# Fitting an antibody to a helix-loop-helix site on a RelE/ParE toxin

This site asks a binder to handle two kinds of chemistry at once. Helical stretches rich in charged and polar side chains flank a short loop of glycine, phenylalanine and tyrosine, so covering the rings risks burying charges without partners. The target is a RelE/ParE family toxin from a type II toxin-antitoxin system of Eubacteriales, and the binder is an antibody Fv. All structures, and all judgments of whether binding rises, falls or holds, are computed rather than measured.

Target: MTYKIKYLPLAVQDLNDIARYLSGFYPKTARRVLKEMREKITKLGDTPRMCEVYALDPTYRKLVADQYLVFYHVNENIKVVEIHRVLRGSWNLPQYLE

Starting antibody: VH: QVQLQESGPGLVKPSETLSLTCTVSGGSISLTYYSWGWIRQPPGKGLEWIGSIYYRGSTDYNPSLKSRVTISVDTSKNQFSLKMNSMTAADTAVYYCARIGFGDPKNPDDLFAGYFDYWGQGTLVTVSS VL: QSALTQPPSVSGAPGQRVAISCTGSSANIGAGDGVHWYQQLPRTAPKLLIYGNNKRPSGVPDRFSGSQSGTSASLVITGLQPEDEADYFCQSADSSLRAYVFGTGTKVTVL

This is the structural model for those sequences.
């Protein structure tokens, strides 16, 4: 059974910002990083609970993708993995997850 | 179609701050596949990229100018702006604003590092006491 | 400040072929992320002429062509016309500076 992947509006915006940040001076890196991230996110449909729970807010699970963290919820009622944010691992994360 | 126009004072005193605004017309500044840049050209000399901004606020600056440059955007006015502190005679130049593209319109999967596809007409800024 | 190196000037008669070299480094042209070219007519703003090494925007004649190899790029103008008399600049990103860098510029004179 495969869960559907749903990107929430802020996650889409985060991805666009990452694409813009990388493409300015590193367009080949941008293509590679975003493609690999999308592939990892897609695999969450088969294994939605494989990634660790985020200790500071356990409603989130976090997927590591290169230098980025993908924060998501698993909605069991509708069998959906909800992608909430895509953030840099070096950021002060609590201020972005509120 | 897209047009860019620089505005601001043409004369700045030494040590003061230059403030320029670029007004974008014939298209929106709020597009994910463009950034917006400032370039200058001293009279009779070459081109120097100053910095750029993405409409959501992230900036890139020329390392040689970064300590005294700030670029900002006002999406409600379809404008972006340049402030450059501590002006000297060496900063006398024509200042251009430009749109920065990253892809090939004919093949969207082809990405390139930024290029300046539309330019304003330029505004001469003279630094003189 | 790093710049890409171009010859200061080149010249040719109408109908002839001229080439403008643009030399950089592994951090800029050699990264393969695209070399772009601009034409600047006297007292005007630069205009995009070539992007992504060899692509022409709409309205640019096919007598303008570009190429990139290694750490260098070239702009070729065939069938040189009097209106091609202008300054030409190459441009690339530089990954080590995290900056856009322009060439030193080449004046094309039509004899």
């Amino acid at each position: 059974m495969t869960y559907k992947i749903k990107y929430l509006p802020l996650a889409v915006q985060d991805l666009n910002d990452i694409a813009r940040y990388l493409s300015g001076f590193y367009p080949k890196t941008a293509r590679r990083v975003l493609k690999e991230m999308r592939e990892k996110i897609t695999k969450l449909g088969d294994t939605p609970r494989m990634c660790e729970v985020y200790a500071l807010d356990p409603t989130y699970r976090k997927l590591v993708a290169d230098q980025y963290l993908v924060f998501y919820h698993v909605n069991e009622n509708i069998k959906v993995v909800e992608i909430h944010r895509v953030l840099r691992g070096s950021w002060n994360l609590p201020q972005y997850l509120e | 179609q897209v047009q860019l126009q620089e505005s601001g004072p043409g004369l700045v005193k030494p040590s003061e701050t230059l403030s320029l605004t670029c007004t974008v017309s014939g298209g929106s500044i709020s597009l994910t596949y463009y950034s917006w840049g400032w370039i200058r050209q001293p009279p009779g000399k070459g081109l120097e990229w100053i910095g750029s901004i993405y409409y959501r606020g992230s900036t890139d600056y020329n390392p040689s100018l970064k300590s005294r440059v700030t670029i900002s955007v006002d999406t409600s006015k379809n404008q972006f702006s340049l402030k450059m502190n501590s002006m000297t005679a060496a900063d006398t130049a024509v200042y251009y604003c430009a749109r920065i593209g990253f892809g090939d319109p004919k093949n969207p999967d082809d990405l390139f590092a930024g290029y300046f596809d539309y330019w304003g007409q330029g505004t001469l800024v003279t630094v003189s006491s | 400040q790093s710049a890409l190196t171009q010859p200061p000037s080149v010249s040719g008669a109408p109908g002839q072929r001229v080439a403008i070299s643009c030399t950089g480094s592994s951090a800029n042209i050699g990264a393969g992320d695209g070399v772009h070219w601009y034409q600047q007519l006297p007292r005007t703003a630069p205009k995009l002429l070539i992007y992504g090494n060899n692509k022409r925007p709409s309205g640019v004649p096919d007598r303008f062509s570009g190429s990139q190899s290694g750490t260098s790029a070239s702009l070729v103008i065939t069938g040189l016309q009097p209106e091609d008399e202008a300054d030409y600049f190459c441009q690339s990103a530089d990954s080590s500076l995290r900056a856009y860098v322009f060439g030193t510029g080449t004046k094309v004179t039509v004899l």

Numbering runs sequentially along each chain.

## 1. Heavy-chain 33 and 111

Heavy-chain tyrosine 33 and leucine 111 both change to phenylalanine. The tyrosine grazes target Arg20, and the leucine grazes target Ser23, Pro27 and Arg31. Predicted binding is examined, and the result is parity with the working design, which remains the starting antibody.

Heavy-chain Phe33 brushes target Asn16, while Phe111 keeps the leucine's faint contacts. Neither ring seems to bury enough surface to matter here.

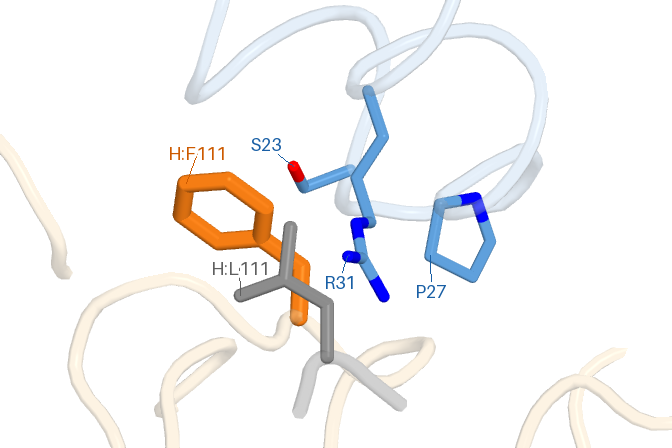
Heavy-chain leucine 111 (gray) to phenylalanine (orange), with target Ser23, Pro27 and Arg31 (blue). Only one of the repeated predictions is pictured each time, with dashes for its possible hydrogen bonds; only those that persist from model to model count as bonds in the text.

## 2. Heavy-chain 109, light-chain 100

The swaps are heavy-chain aspartate 109 to tyrosine and light-chain tyrosine 100 to glutamine. The aspartate has a backbone hydrogen bond with target Arg31. Light-chain Tyr100 rests against target Gly24 and Phe25 and hydrogen-bonds to the glycine's backbone. The candidate is predicted to bind far worse.

No reliable bound arrangement emerges. Removing a ring from the target loop is a plausible cause, but the swaps are not separated.

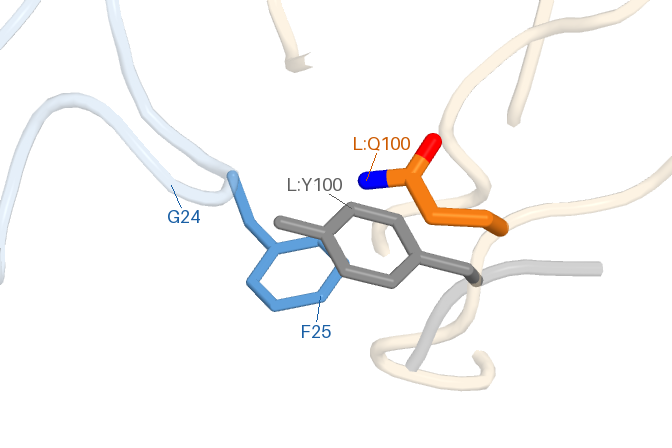
Light-chain tyrosine 100 to glutamine, with target Gly24 and Phe25.

## 3. Heavy-chain 111, light-chain 98

Heavy-chain leucine 111 to phenylalanine returns alongside light-chain arginine 98 to threonine. The leucine skims target Ser23, Pro27 and Arg31, and the arginine skims target Tyr21, Phe25 and Tyr26. Assessed computationally, the binder greatly underperforms the working design.

Its placement is uncertain. Since candidate 1 tolerates the same phenylalanine, suspicion falls on the arginine swap, although such faint contacts do not explain so large a loss.

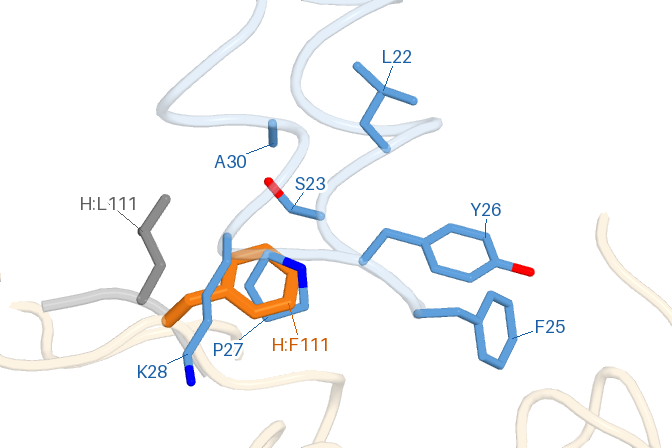
Heavy-chain leucine 111 to phenylalanine, overlaid on the earlier pose near target Ser23, Pro27 and Ala30.

## 4. Heavy-chain 102, light-chain 93

Heavy-chain phenylalanine 102, against target Arg20 and Gly24, changes to tyrosine. Light-chain alanine 93, against target Phe25, changes to tryptophan. For predicted binding, the result is a large loss relative to the working design.

The complex cannot be modelled with confidence. Both swaps enlarge residues already in contact, so crowding at either is possible.

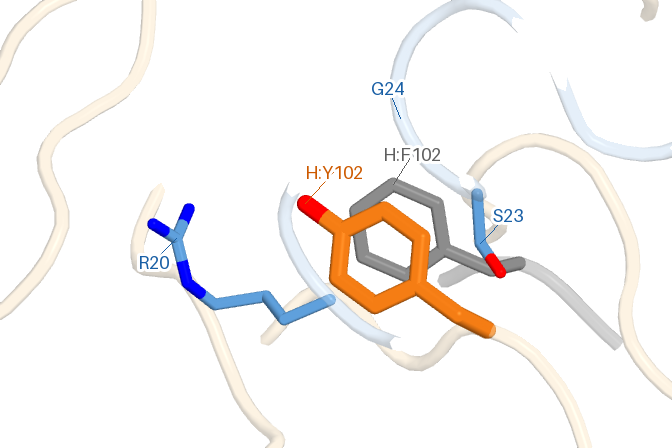
Heavy-chain phenylalanine 102 to tyrosine, with target Arg20, Ser23 and Gly24.

## 5. Heavy-chain 60, light-chain 33

Heavy-chain aspartate 60 changes to tyrosine and light-chain aspartate 33 to phenylalanine. The aspartates lie against target Phe25 and Pro27, respectively. This candidate is expected to bind far worse.

No trustworthy contacts can be read. Although both target partners are nonpolar, there may be no room for a ring, or one of the lost charges may matter.

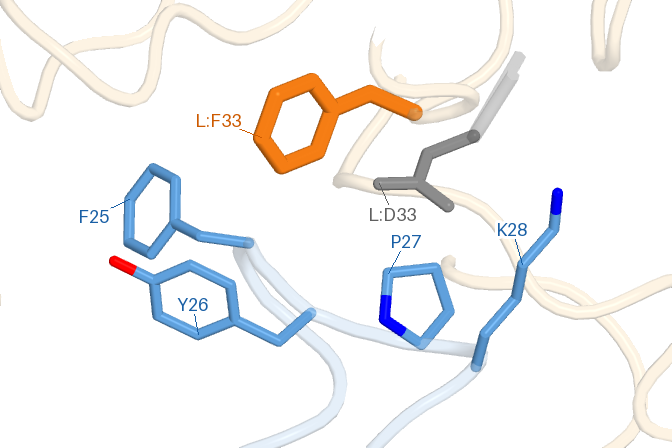
Light-chain aspartate 33 to phenylalanine, overlaid on the earlier pose near target Phe25, Tyr26, Pro27 and Lys28.

## 6. Heavy-chain 34 and 54

Heavy-chain tyrosine 34, which grazes target Arg20, changes to glutamine. Heavy-chain tyrosine 54, which lies against target Asp17 and Arg20, changes to histidine. As modelled, the binder underperforms the working design.

Heavy-chain Gln34 still grazes the arginine, but His54 has no stable contact. Heavy-chain Arg56 loses target Gln13, while heavy-chain Pro105 and Pro108 gain contacts. The smaller histidine may fail to span the target's charged pair.

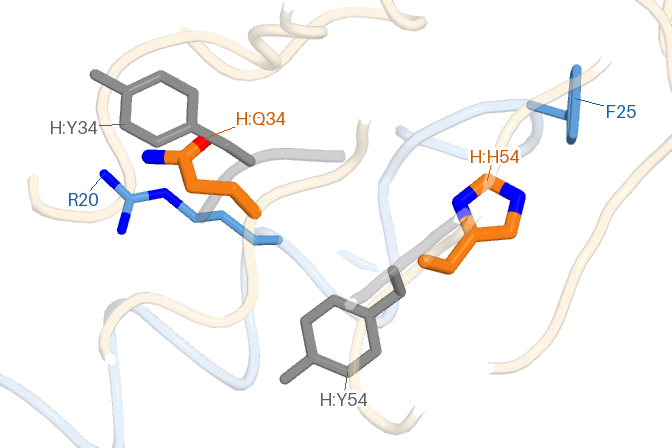
Heavy-chain tyrosine 54 to histidine and tyrosine 34 to glutamine near target Arg20 and Phe25, with the old binder overlaid on the new pose.

## 7. Light-chain 95 and 100

Light-chain serine 95 changes to threonine and tyrosine 100 to tryptophan. The serine meets target Tyr26 through packing and a backbone hydrogen bond, and the tyrosine covers target Gly24 and Phe25. Binding is computed, and the result is a loss against the working design.

The antibody finds no well-defined position. A branched side chain or a wider ring may fit the target loop poorly.

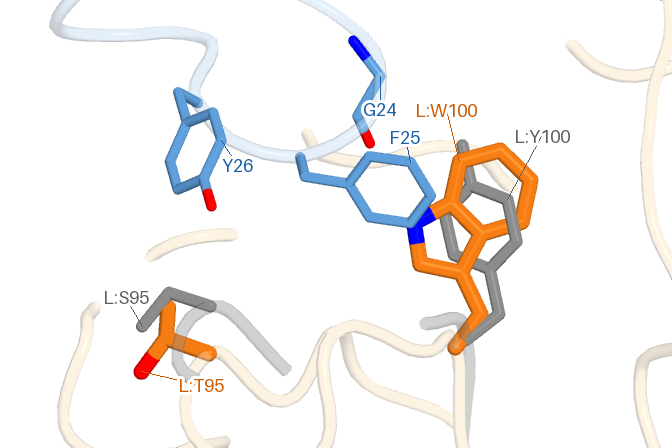
Light-chain tyrosine 100 to tryptophan and serine 95 to threonine, overlaid on the earlier pose with target Gly24, Phe25 and Tyr26.

## 8. Heavy-chain 34, light-chain 95

Heavy-chain tyrosine 34, at the edge of target Arg20, changes to phenylalanine. Light-chain serine 95, the partner of target Tyr26, changes to asparagine. The candidate binds worse, by prediction.

Light-chain Asn95 only brushes target Phe25 and Tyr26, without the hydrogen bond, and heavy-chain Phe34 stays peripheral. Heavy-chain Leu111 gains contacts as Thr32 and Arg56 lose some. A looser hold on the loop is a reasonable explanation, though the missing tyrosine hydroxyl could also count.

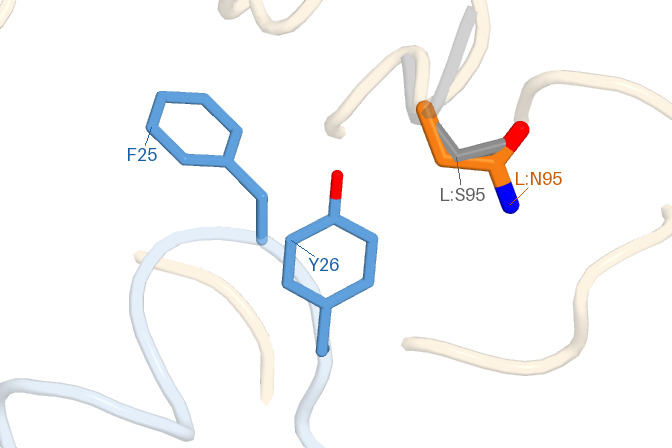
Light-chain serine 95 to asparagine near target Phe25 and Tyr26, with the old binder overlaid on the new pose.

## 9. Heavy-chain 35, light-chain 99

Heavy-chain serine 35 changes to phenylalanine and light-chain alanine 99 to serine. The originals just reach target Arg20 and Phe25, respectively. Assessed computationally, the binder performs like the working design, and neither swap is kept.

Heavy-chain Phe35 settles against target Arg20 and Gly24, while heavy-chain Phe102 loses that glycine. The new ring may largely trade one contact for another.

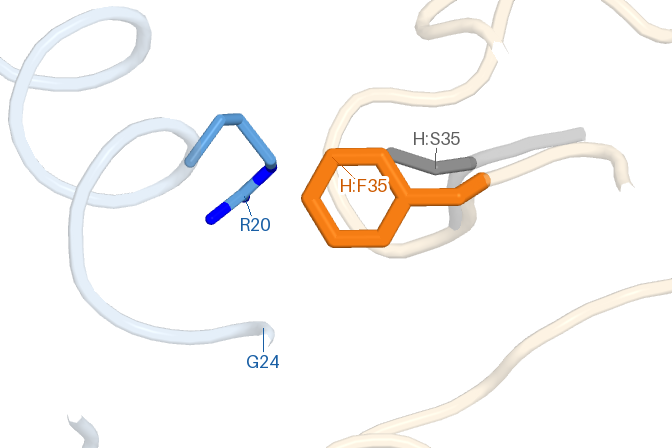
Heavy-chain serine 35 to phenylalanine, with target Arg20 and Gly24.

## 10. Light-chain 98 and 99

Light-chain arginine 98 changes to methionine and alanine 99 to tyrosine. Both originals graze target Phe25, and the arginine also skims target Tyr21 and Tyr26. The predicted result is a loss of binding relative to the working design.

The bound geometry is unresolved. As in candidate 3, the arginine may matter for its charge or for loop shape, but the bulky tyrosine is also suspect.

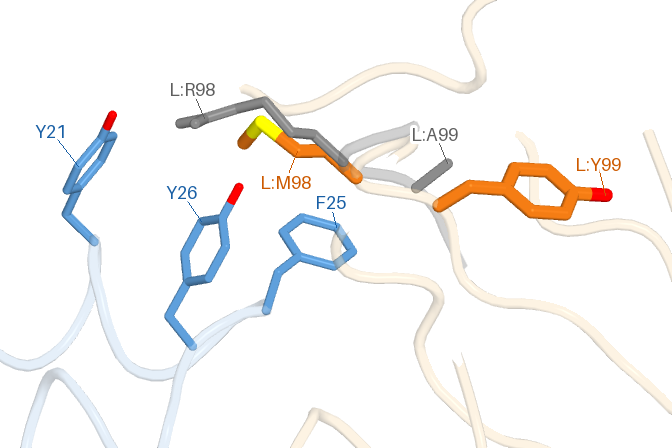
Light-chain arginine 98 to methionine and alanine 99 to tyrosine, with target Tyr21, Phe25 and Tyr26.

## 11. Heavy-chain 112, light-chain 100

Heavy-chain phenylalanine 112, which brushes target Ser23 and Pro27, changes to valine. Light-chain tyrosine 100, on target Gly24 and Phe25, changes to phenylalanine. The candidate is expected to bind about equally, so the working design stands.

Heavy-chain Val112 remains marginal. Light-chain Phe100 loses the hydrogen bond but keeps the packing. Together with candidates 2 and 7, this suggests that a ring of this size matters more than its hydroxyl.

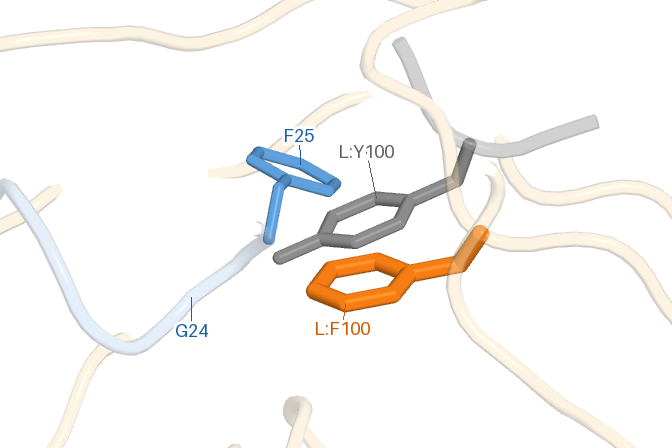
Light-chain tyrosine 100 to phenylalanine, with target Gly24 and Phe25.

## 12. Heavy-chain 32 and 112

Heavy-chain threonine 32 changes to serine and phenylalanine 112 to valine. The threonine contacts target Asn16 and has a backbone hydrogen bond with target Arg20, while the phenylalanine skims target Ser23 and Pro27. As modelled, the binder outperforms the working design, and both swaps carry forward.

Heavy-chain Ser32 moves to target Asp17, and heavy-chain Tyr33 settles onto target Asn16, Ala19 and Arg20. Heavy-chain Val112 stays peripheral and Arg56 loses contacts. The smaller residues may let the loops reseat. Candidate 11 hints that valine alone is insufficient, but neither swap is isolated.

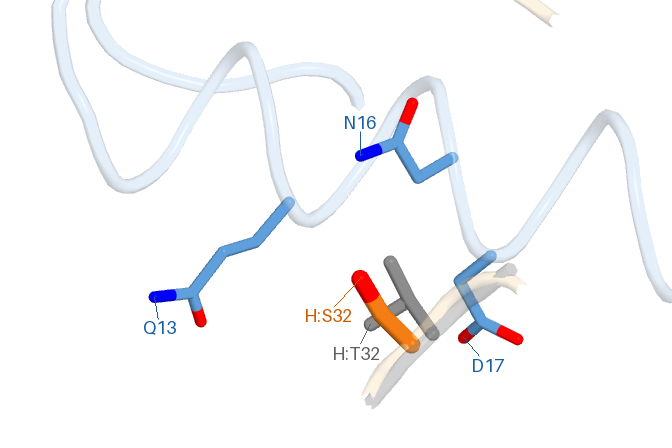
Heavy-chain threonine 32 to serine near target Gln13, Asn16 and Asp17, with the old binder overlaid on the new pose.

## 13. Heavy-chain 111, light-chain 33

Heavy-chain leucine 111 changes to valine and light-chain aspartate 33 to glutamate. The leucine now contacts target Ala19 and Ala30, with a backbone hydrogen bond to target Arg31, and the aspartate meets target Pro27. Predicted binding shows a loss relative to the new working design.

Heavy-chain Val111 holds target Arg31 but misses both alanines, while light-chain Glu33 keeps the proline. Valine's shorter reach may be the cause.

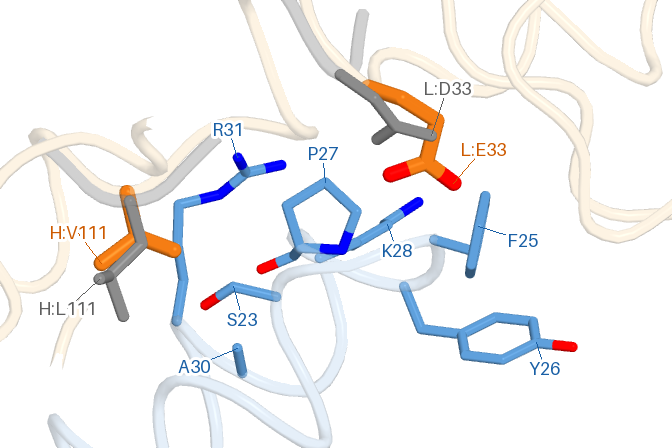
Heavy-chain leucine 111 to valine and light-chain aspartate 33 to glutamate, near target Pro27, Ala30 and Arg31.

## 14. Heavy-chain 58 and 111

Heavy-chain serine 58, which has no consistent target contact, changes to leucine. Heavy-chain leucine 111, at target Ala19, Ala30 and Arg31, changes to phenylalanine. The candidate is predicted to bind better and becomes the working design.

Heavy-chain Leu58 reaches target Arg20 and Tyr21, and heavy-chain Phe111 spreads across target Ser23, Pro27, Ala30, Arg31 and Leu34. Heavy-chain Arg56 regains target Gln13, while heavy-chain Tyr33 gives up contacts. Added nonpolar burial probably helps. Candidates 1 and 3 carry the same phenylalanine without a gain, so any benefit from it seems to depend on the surrounding swaps.

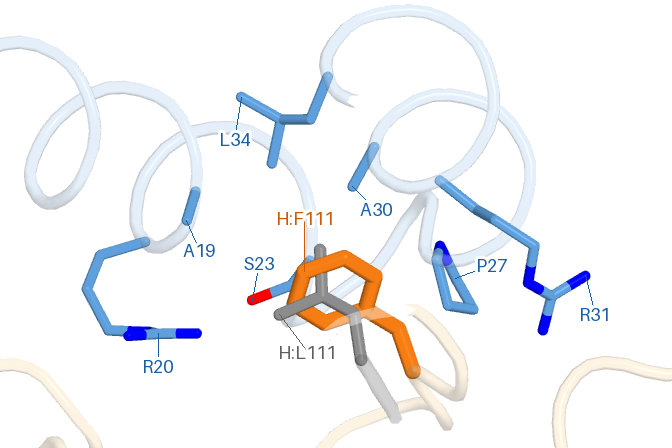
Heavy-chain leucine 111 to phenylalanine, near target Ser23, Pro27, Ala30, Arg31 and Leu34.

## 15. Heavy-chain 111 and 113

Heavy-chain phenylalanine 111, covering that patch from target Ser23 to Leu34, changes to histidine. Heavy-chain alanine 113, which grazes target Ser23, Gly24 and Pro27, changes to glutamate. Assessed computationally, the binder underperforms the working design.

Heavy-chain His111 hydrogen-bonds to target Ser23 but leaves target Pro27 and Leu34, and heavy-chain Glu113 lies against the proline. Lost nonpolar coverage or a charge beside the proline could explain the decline.

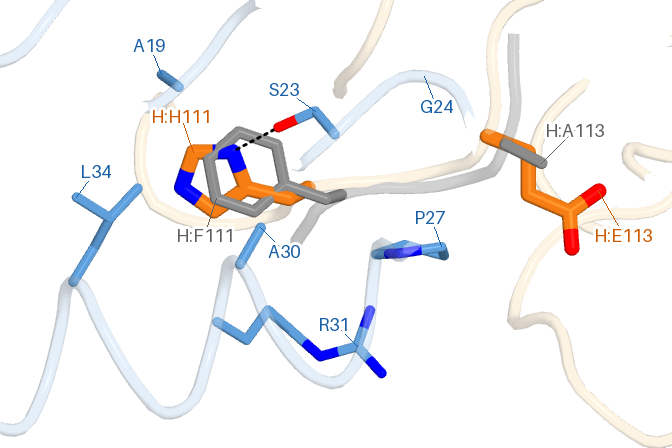
Heavy-chain phenylalanine 111 to histidine and alanine 113 to glutamate, near target Ser23, Pro27, Arg31 and Leu34.

## What the predictions favor

Candidate 14 is the best overall, with far better predicted binding than the start and a moderately confident interface. Its swaps are all heavy-chain: threonine 32 to serine, serine 58 to leucine, leucine 111 to phenylalanine and phenylalanine 112 to valine.

Final antibody: VH: QVQLQESGPGLVKPSETLSLTCTVSGGSISLSYYSWGWIRQPPGKGLEWIGSIYYRGLTDYNPSLKSRVTISVDTSKNQFSLKMNSMTAADTAVYYCARIGFGDPKNPDDFVAGYFDYWGQGTLVTVSS VL: QSALTQPPSVSGAPGQRVAISCTGSSANIGAGDGVHWYQQLPRTAPKLLIYGNNKRPSGVPDRFSGSQSGTSASLVITGLQPEDEADYFCQSADSSLRAYVFGTGTKVTVL

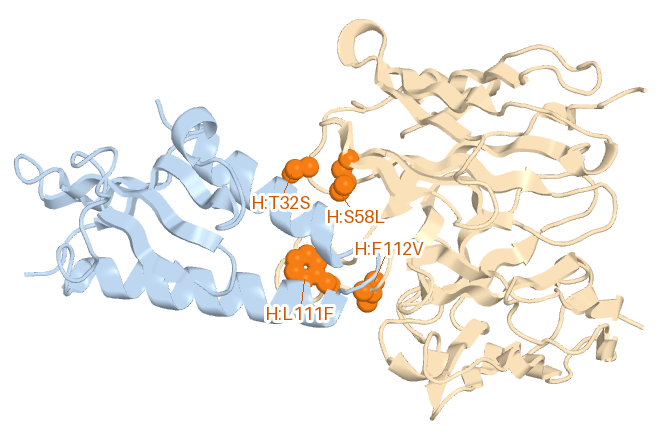
The final complex, with the target pale blue, the binder pale orange and side chains that differ from the start as orange spheres.

At the target's Gly24, Phe25 and Tyr26, the predictions favor a close fit: tyrosine or phenylalanine at light-chain 100, small light-chain Ala93 and Ser95, and light-chain Arg98 retained. Heavy-chain Trp49, Asp60 and Phe102 also meet this loop, and heavy-chain Gly114 bonds to its backbone.

On the helix before the loop, they favor heavy-chain Tyr54 and Arg56 as polar partners for target Asp17, with a small heavy-chain Ser32 and a nonpolar Leu58 near target Arg20. On the helix after it, they favor a broad nonpolar ring at heavy-chain 111 beside the smaller Val112, while heavy-chain Asp109 forms a salt bridge with target Arg38.

They disfavor added bulk at residues already touching the loop, polar replacements for contacting rings, and a shorter side chain at heavy-chain 111. Because every candidate carries paired swaps, each single-position preference remains an inference.